The nanobody began on a largely hydrophobic, helical patch of its target, a SWIM-type domain-containing protein from an uncultured Caudovirales phage, and reached one adjoining loop. All structures and binding outcomes here are computational predictions, and none has been measured experimentally.

Target: MKGAPSMPDWRTLQLFLENDGVHEVEADSEDYQKMRCTCPMYKSGRRCKHMRYVRKRLEENGGTYSIQIPSEVADDVVVSAMKDPAVFRQFIIDHAKIEVIE

Starting nanobody: QVQLQESGGGLVQPGGSLRLSCAASGRLSGRVFMSWFRQAPGKEREFVATAILNSDATFYADSVQGRFTVSRDNAKNTVYLQMNSLKPEDTAVYYCAIAIIDGVTGLPDYWGQGTQVTVSS

Here is the predicted structure of the unmutated complex.
């Protein structure tokens, strides 16, 4: 049985381009049902379209989220993202597909 | 989905060697990174080494470079970690992890349960 829970490790799942900038949806690395978004709708306590999009994709993929990365990204860049959570977030910003919805 | 089974941990004296194994079951397609991570008590989990399925490329943390060798058997979907010249600071639970690029999962989404390695005089 695992011990006491560690601090939440928020995992960036998807970036979205909107008129007011780029927003991101993050999930708790140990419970992807716990998500948050940086958009104004979510911050105001309301349900947002970004979280609905990500939740739908999670359900379609059986509870995992497919992060779309270009096939030409070098192996050492991928490995660097595995080594450090801060590098992982920057890797997503630099390489992952940014979605536009609506 | 992918399931991981780790083996090979144990108690060893400083300077000794151990070989860890991680067998993956399930569908593996795309660019598959088979990695080892470790976590010592009270410390954050850290990267140890990576082998890439169907590739000769390997990568190591600085702390294990030259002492540990990662390898794979593509026919068995198994990755190995040969640990030589073990030190007390190598004591940790070692985890196998898989990341698949161009697949349906993120980095890394599949983890083993861990195997204990204890290096003690």
């Amino acid at each position: 049985m695992k011990g006491a829970p560690s601090m939440p490790d928020w995992r960036t799942l998807q970036l979205f381009l909107e008129n007011d900038g780029v927003h991101e949806v993050e999930a708790d690395s140990e419970d992807y049902q716990k998500m948050r978004c940086t958009c104004p709708m979510y911050k105001s306590g309301r349900r947002c379209k970004h979280m609905r999009y990500v939740r739908k994709r999670l359900e379609e993929n059986g509870g995992t989220y497919s992060i779309q990365i270009p096939s030409e990204v070098a192996d050492d860049v991928v490995v660097s993202a595995m080594k450090d959570p801060a590098v992982f977030r920057q890797f997503i910003i630099d390489h992952a597909k940014i979605e536009v919805i609506e | 989905q992918v399931q991981l089974q780790e083996s090979g941990g144990g108690l060893v004296q400083p300077g000794g060697s151990l070989r860890l194994s991680c067998a993956a079951s399930g569908r593996l397609s795309g660019r598959v990174f088979m990695s080892w991570f470790r976590q010592a008590p009270g410390k954050e989990r850290e990267f140890v080494a990576t082998a890439i399925l169907n590739s000769d490329a390997t990568f190591y943390a600085d702390s294990v470079q030259g002492r540990f060798t990662v390898s794979r058997d593509n026919a068995k979907n198994t990755v190995y970690l040969q640990m030589n010249s073990l030190k007390p600071e190598d004591t940790a639970v070692y985890y196998c992890a898989i990341a698949i690029i161009d697949g349906v999962t993120g980095l890394p989404d599949y983890w083993g349960q861990g195997t204990q390695v204890t290096v003690s005089s």

Residues are numbered sequentially along each chain, not by an antibody scheme. The binder's Phe33, Phe47, Thr50, Ile52, Phe59, Ile101 and Leu107 covered the patch, which included target Asp75, Val78, Val79, Met82, Lys83 and Phe88. Binder Arg31, in CDR1, formed a salt bridge with target Asp75 and hydrogen bonds to the backbone of target Ser71 and Val73. Each trial edited the incumbent, the best design up to that point.

## Trial 1: Position 108

Asparagine in place of Pro108, in CDR3, was strongly favored by the calculation and gave a new incumbent. Proline had only grazed target Met82, whereas asparagine hydrogen-bonded to target Asn61 and Ser66. The pose shifted, and binder residues 105 and 107 gained backbone hydrogen bonds to target Gln68 and Ile67. Removing the rigid proline ring may have let CDR3 settle along this target loop.

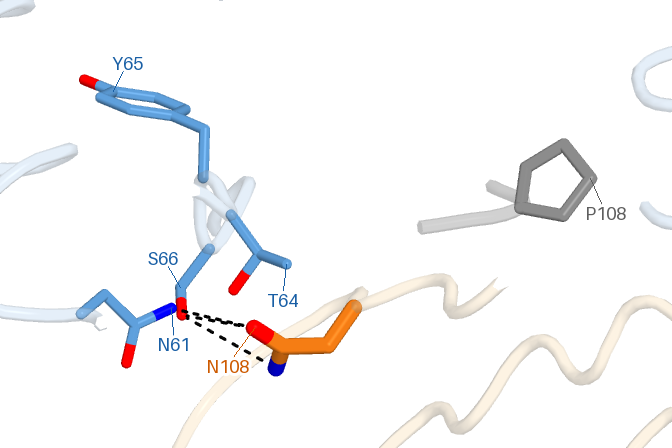
Asparagine (orange) in place of Pro108 (gray, old binder overlaid on the new pose), with target Asn61, Thr64, Tyr65 and Ser66 (blue). Each close-up shows one of several predicted models, with close polar atoms joined by dashes; the text counts only contacts that most of the models share.

## Trial 2: Position 103

Aspartate in place of Gly103, in CDR3, scored level with the incumbent and was not kept. A glancing contact with target Ser71 became a hydrogen bond, whose benefit may have been offset by the cost of taking water from a carboxylate.

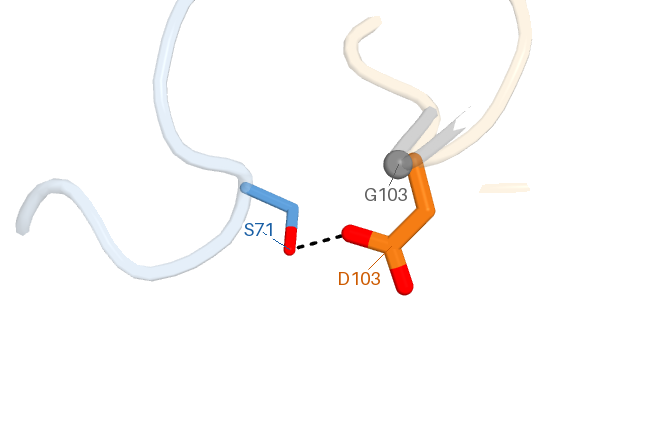
Aspartate in place of Gly103, with target Ser71.

## Trial 3: Position 35

Glycine in place of Ser35, in CDR1, was expected to reduce affinity and was dropped. Only a faint contact with target Met82 disappeared, too little to explain the result.

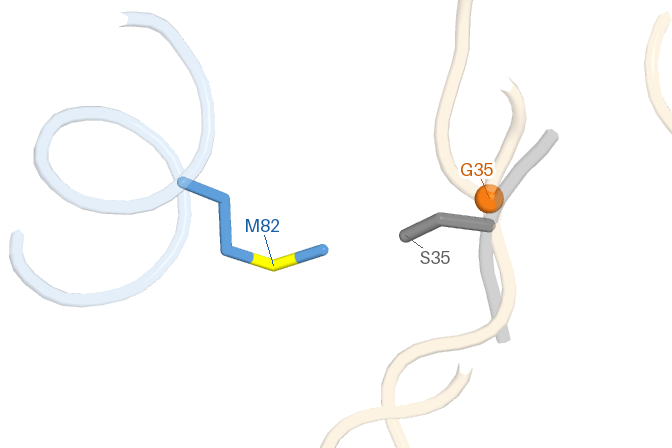
Glycine in place of Ser35, with target Met82.

## Trial 4: Position 31

With methionine in place of Arg31, the design scored far below the incumbent. No reliable pose emerged. Methionine is long but lacks the charged, hydrogen-donating tip that had held target Asp75 and the nearby backbone, suggesting that these bonds anchored the binder.

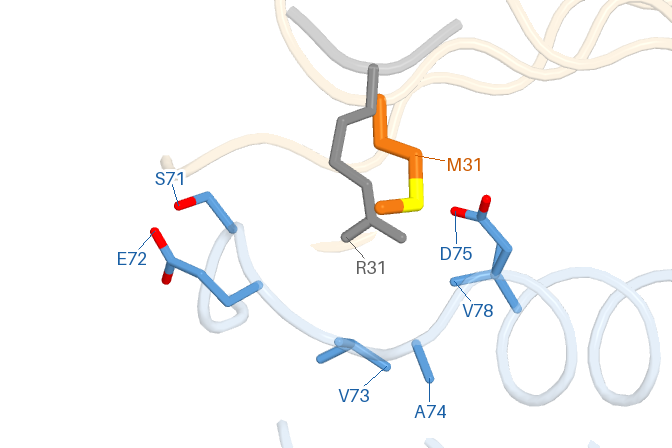
Methionine in place of Arg31, overlaid on the earlier pose, with target residues Ser71 to Asp75 and Val78.

## Trial 5: Positions 31, 33 and 50

Tyrosine in place of Arg31, tryptophan in place of Phe33 and serine in place of Thr50 were together strongly disfavored. The binder could not be placed with confidence. Losing arginine might have sufficed, but the ring lying on the target helix had also grown and a CDR2 side chain had shrunk, so the causes were inseparable.

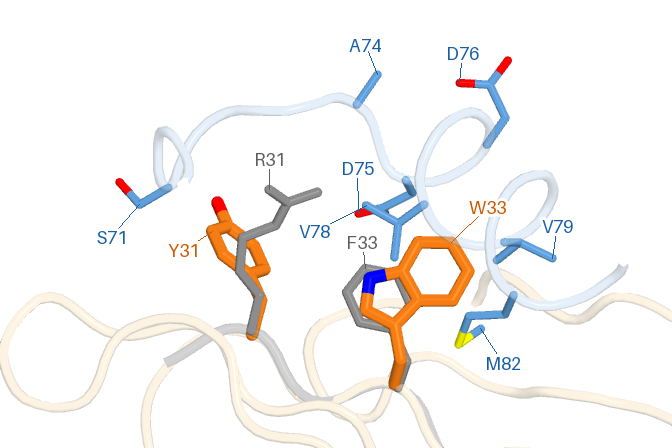
Tryptophan in place of Phe33 and tyrosine in place of Arg31, overlaid on the earlier pose, with target Ser71, Asp75, Val78, Val79 and Met82.

## Trial 6: Positions 106, 108 and 110

The predicted effect of leucine in place of Gly106, arginine in place of Asn108 and valine in place of Tyr110 was negative, and the incumbent stood. In a shifted pose, leucine packed against target Ile69 and Phe91 and took over Leu107's backbone bond to target Ile67. Arginine gave up asparagine's hydrogen bonds for others and approached the like charge of target Arg11, while valine scarcely reached target Thr64. These costs apparently outweighed the new contacts.

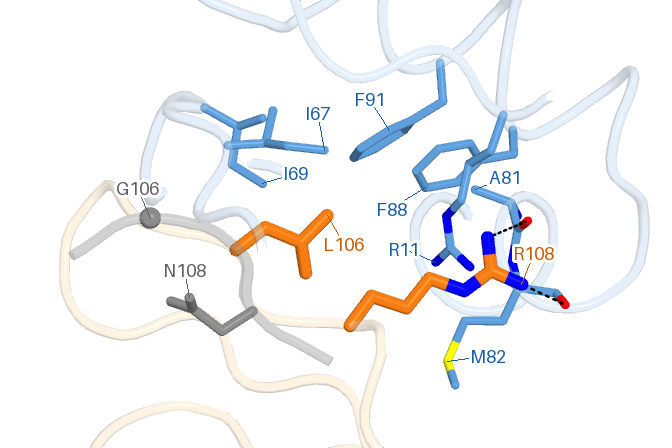
Arginine in place of Asn108 and leucine in place of Gly106, with target Arg11, Ile67, Ile69, Met82, Phe88 and Phe91.

## Trial 7: Positions 31, 105 and 109

Phenylalanine in place of Arg31, aspartate in place of Thr105 and glutamate in place of Asp109 scored far below the incumbent. The pose was too uncertain to show whether glutamate preserved aspartate's salt bridge to target Arg11. The missing Arg31 was again a plausible cause, though not an isolated one.

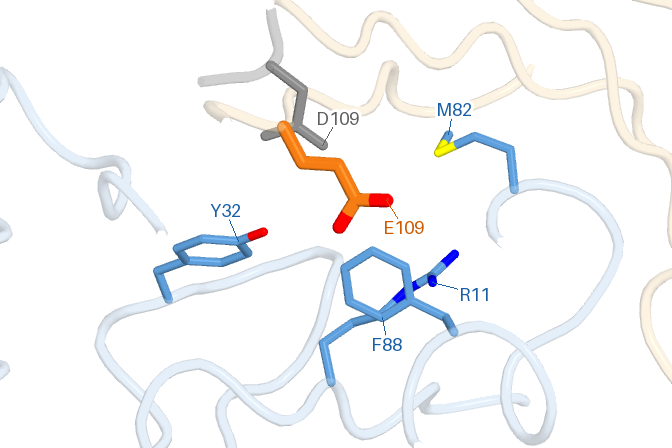
Glutamate in place of Asp109, with target Arg11, Tyr32, Met82 and Phe88.

## Trial 8: Positions 31, 59 and 106

Threonine in place of Arg31, leucine in place of Phe59 and serine in place of Gly106 were expected to reduce affinity sharply. No dependable pose was found. Threonine is short and uncharged, a poor substitute opposite target Asp75, and any separate cost of removing the ring that lay against target Val79 stayed hidden.

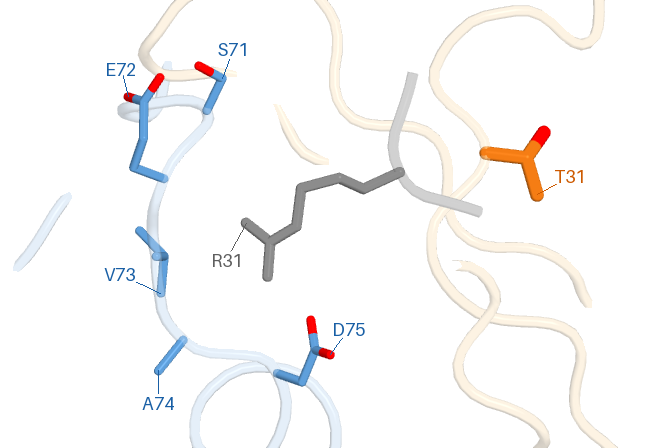
Threonine in place of Arg31, overlaid on the earlier pose, with target residues Ser71 to Asp75.

## Trial 9: Position 33

The calculation strongly disfavored tryptophan in place of Phe33 on its own. Phenylalanine had spanned target Asp75, Val78, Val79 and Met82, but tryptophan kept only the first two. Binder Ile101 also lost its packing on target Ile69 and Val78. The larger ring probably fitted poorly and disturbed its neighbors.

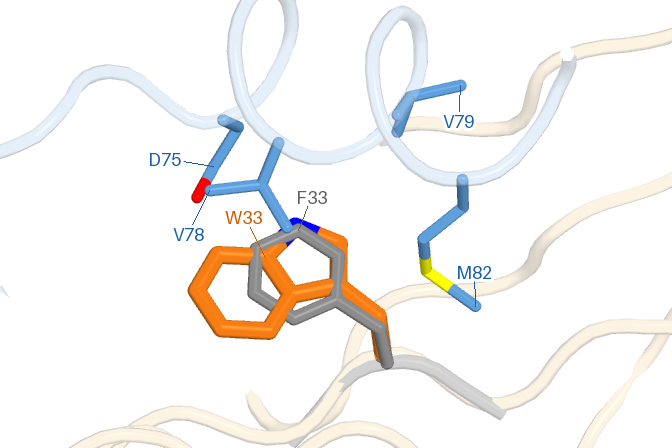
Tryptophan in place of Phe33, with target Asp75, Val78, Val79 and Met82.

## Trial 10: Positions 35, 103 and 105

Asparagine in place of Ser35, aspartate in place of Gly103 and glycine in place of Thr105 scored above the incumbent, and all were carried forward. Threonine's backbone bond to target Gln68 gave way to a backbone-to-backbone bond between glycine and target Ile69, and binder Thr50 packed against target Val79. Asn35 only brushed target Met82, and Asp103 made no lasting contact. Glycine's flexibility may have helped the chains pair, but its contribution was not tested alone.

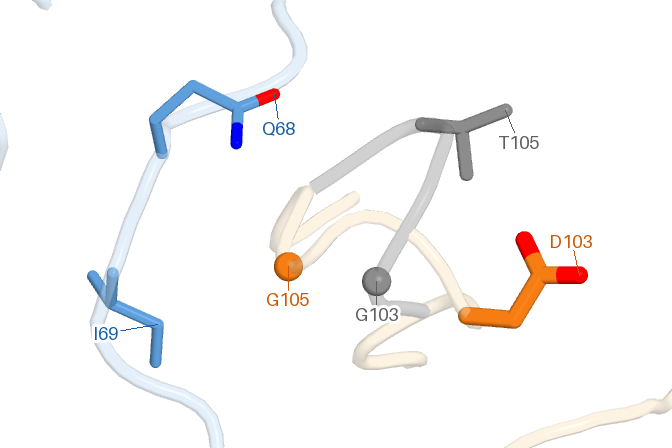
Glycine in place of Thr105 and aspartate in place of Gly103, old binder overlaid on the new pose, with target Gln68 and Ile69.

## Trial 11: Position 50

Valine in place of Thr50, in CDR2, left predicted affinity about the same and was not adopted. The similarly shaped side chains both packed on target Val79, suggesting that the hydroxyl mattered little. Binder Phe59 lost its contact with that residue.

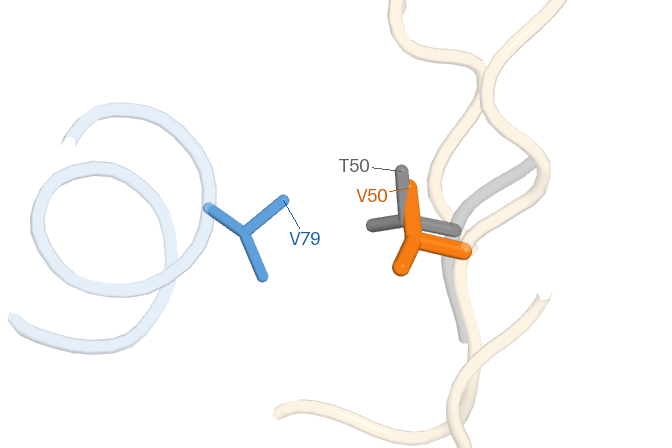
Valine in place of Thr50, with target Val79.

## Trial 12: Position 110

Serine in place of Tyr110, in CDR3, scored below the incumbent and was set aside. The ring had rested on target Thr64, which the small serine hardly reached, so lost packing was a possible cause.

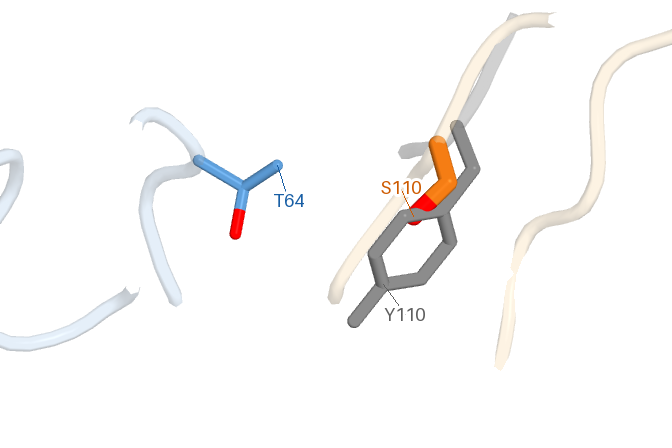
Serine in place of Tyr110, with target Thr64.

## Trial 13: Position 109

Isoleucine in place of Asp109, in CDR3, was expected to enhance affinity greatly, and this design became the incumbent. The salt bridge to target Arg11 was exchanged for packing on target Met82 and Phe88 and a backbone hydrogen bond to target Thr64. In the framework, binder Phe37, Gln39 and Arg45 gained contacts with target Lys83, Met7 and Asp9, respectively. Covering hydrophobic surface seemed worth more here than pairing charges.

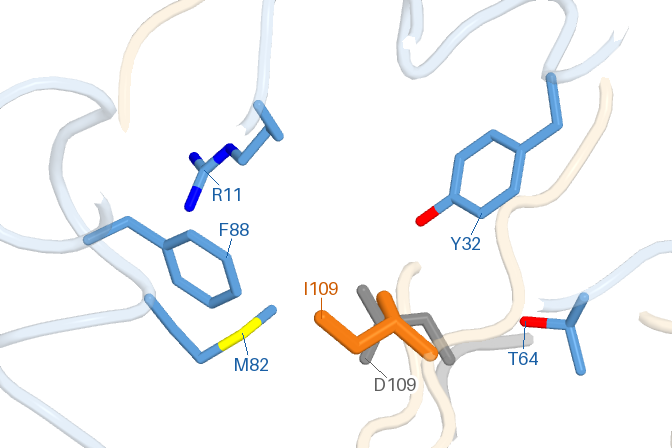
Isoleucine in place of Asp109, with target Arg11, Tyr32, Thr64, Met82 and Phe88.

## Trial 14: Position 109

For glutamate in place of Ile109, the predicted effect was negative, so isoleucine stayed. Glutamate restored the salt bridge to target Arg11 and still touched target Phe88, but lost target Met82 and the bond to Thr64. This supported a preference for a nonpolar side chain.

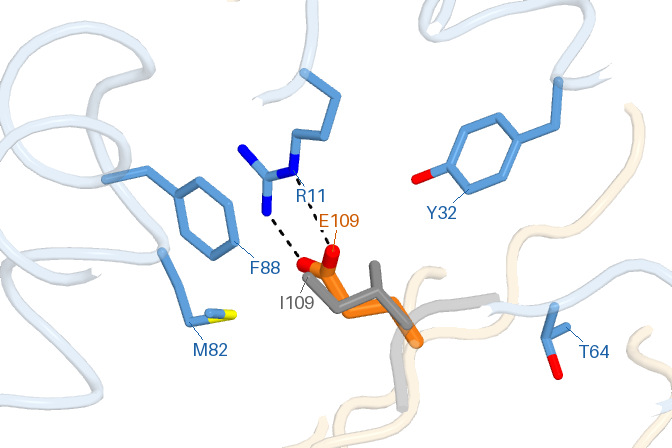
Glutamate in place of Ile109, with target Arg11, Tyr32, Thr64, Met82 and Phe88.

## Trial 15: Position 107

Methionine in place of Leu107, in CDR3, was neither favored nor disfavored, and leucine remained. Both bonded to the backbone of target Ile67 and packed against target Ile69, Phe88 and Phe91, so either aliphatic chain appeared to fit. Methionine added packing on Ile67, while binder Asn108 lost its bond to target Ser66.

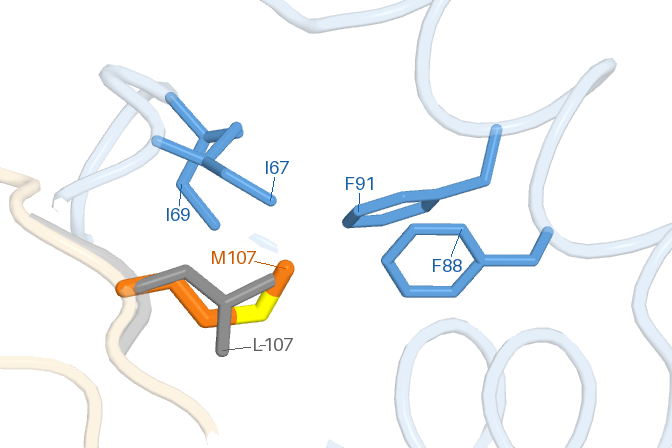
Methionine in place of Leu107, with target Ile67, Ile69, Phe88 and Phe91.

## Trial 16: Positions 31, 105 and 107

Glutamate in place of Arg31, glutamate in place of Gly105 and tyrosine in place of Leu107 had a large negative predicted effect and were discarded. Glu31 set a negative charge beside target Asp75, Glu105 lacked glycine's backbone bond to target Ile69, and Tyr107 missed target Phe91. Any of these could have contributed.

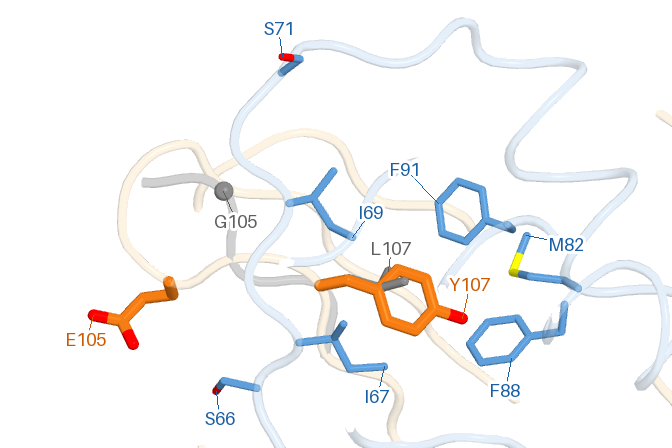
Tyrosine in place of Leu107 and glutamate in place of Gly105, with target Ser66, Ile67, Ile69, Phe88 and Phe91.

## Trial 17: Position 110

Serine in place of Tyr110, now beside Ile109, scored about the same as the incumbent and was not retained. Packing on target Thr64 faded as before, Ile109's backbone bond moved from Thr64 to target Tyr32, and Asn108 lost its bond to target Ser66. The ring's value apparently depended on its surroundings, although the contacts did not clearly show why.

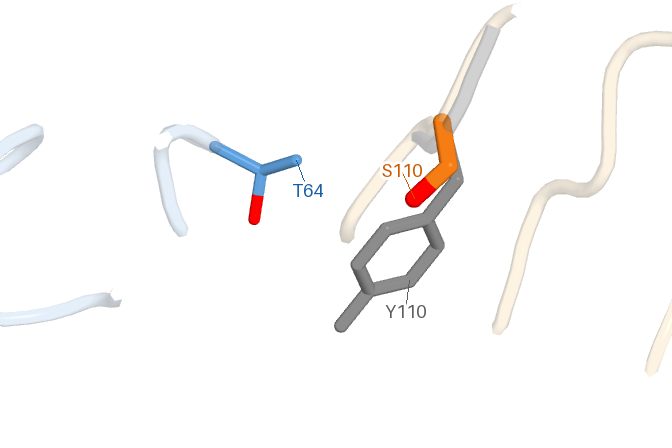
Serine in place of Tyr110, with target Thr64.

## The resulting design

The design from trial 13 was best overall, scoring far above the start with a confidently modeled interface. It carried Asn35, Asp103, Gly105, Asn108 and Ile109.

Final nanobody: QVQLQESGGGLVQPGGSLRLSCAASGRLSGRVFMNWFRQAPGKEREFVATAILNSDATFYADSVQGRFTVSRDNAKNTVYLQMNSLKPEDTAVYYCAIAIIDDVGGLNIYWGQGTQVTVSS

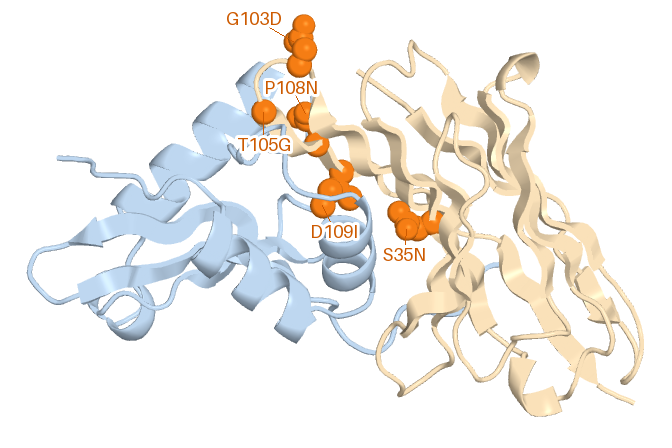
The final complex, target in pale blue and binder in pale orange, with side chains changed from the start as orange spheres.

## What the target wanted

The predictions favored arginine at binder position 31, facing target Asp75 and the loop backbone, and phenylalanine at 33 against the helix. In CDR3 they favored leucine or methionine at 107 among target Ile69, Phe88 and Phe91, asparagine at 108 for target Asn61 and Ser66, and hydrophobic isoleucine at 109 against target Met82 and Phe88. Backbone pairing with target Ile67 and Ile69 accompanied these side chains, though Gly105 was favored only within a group of edits. Position 50 accepted threonine or valine, 103 accepted glycine or aspartate, and Tyr110 mattered in only one setting.

Every design lacking Arg31 scored far lower. The calculations also argued against tryptophan at 33, glycine at 35 and an acid at 109, even one that formed a salt bridge.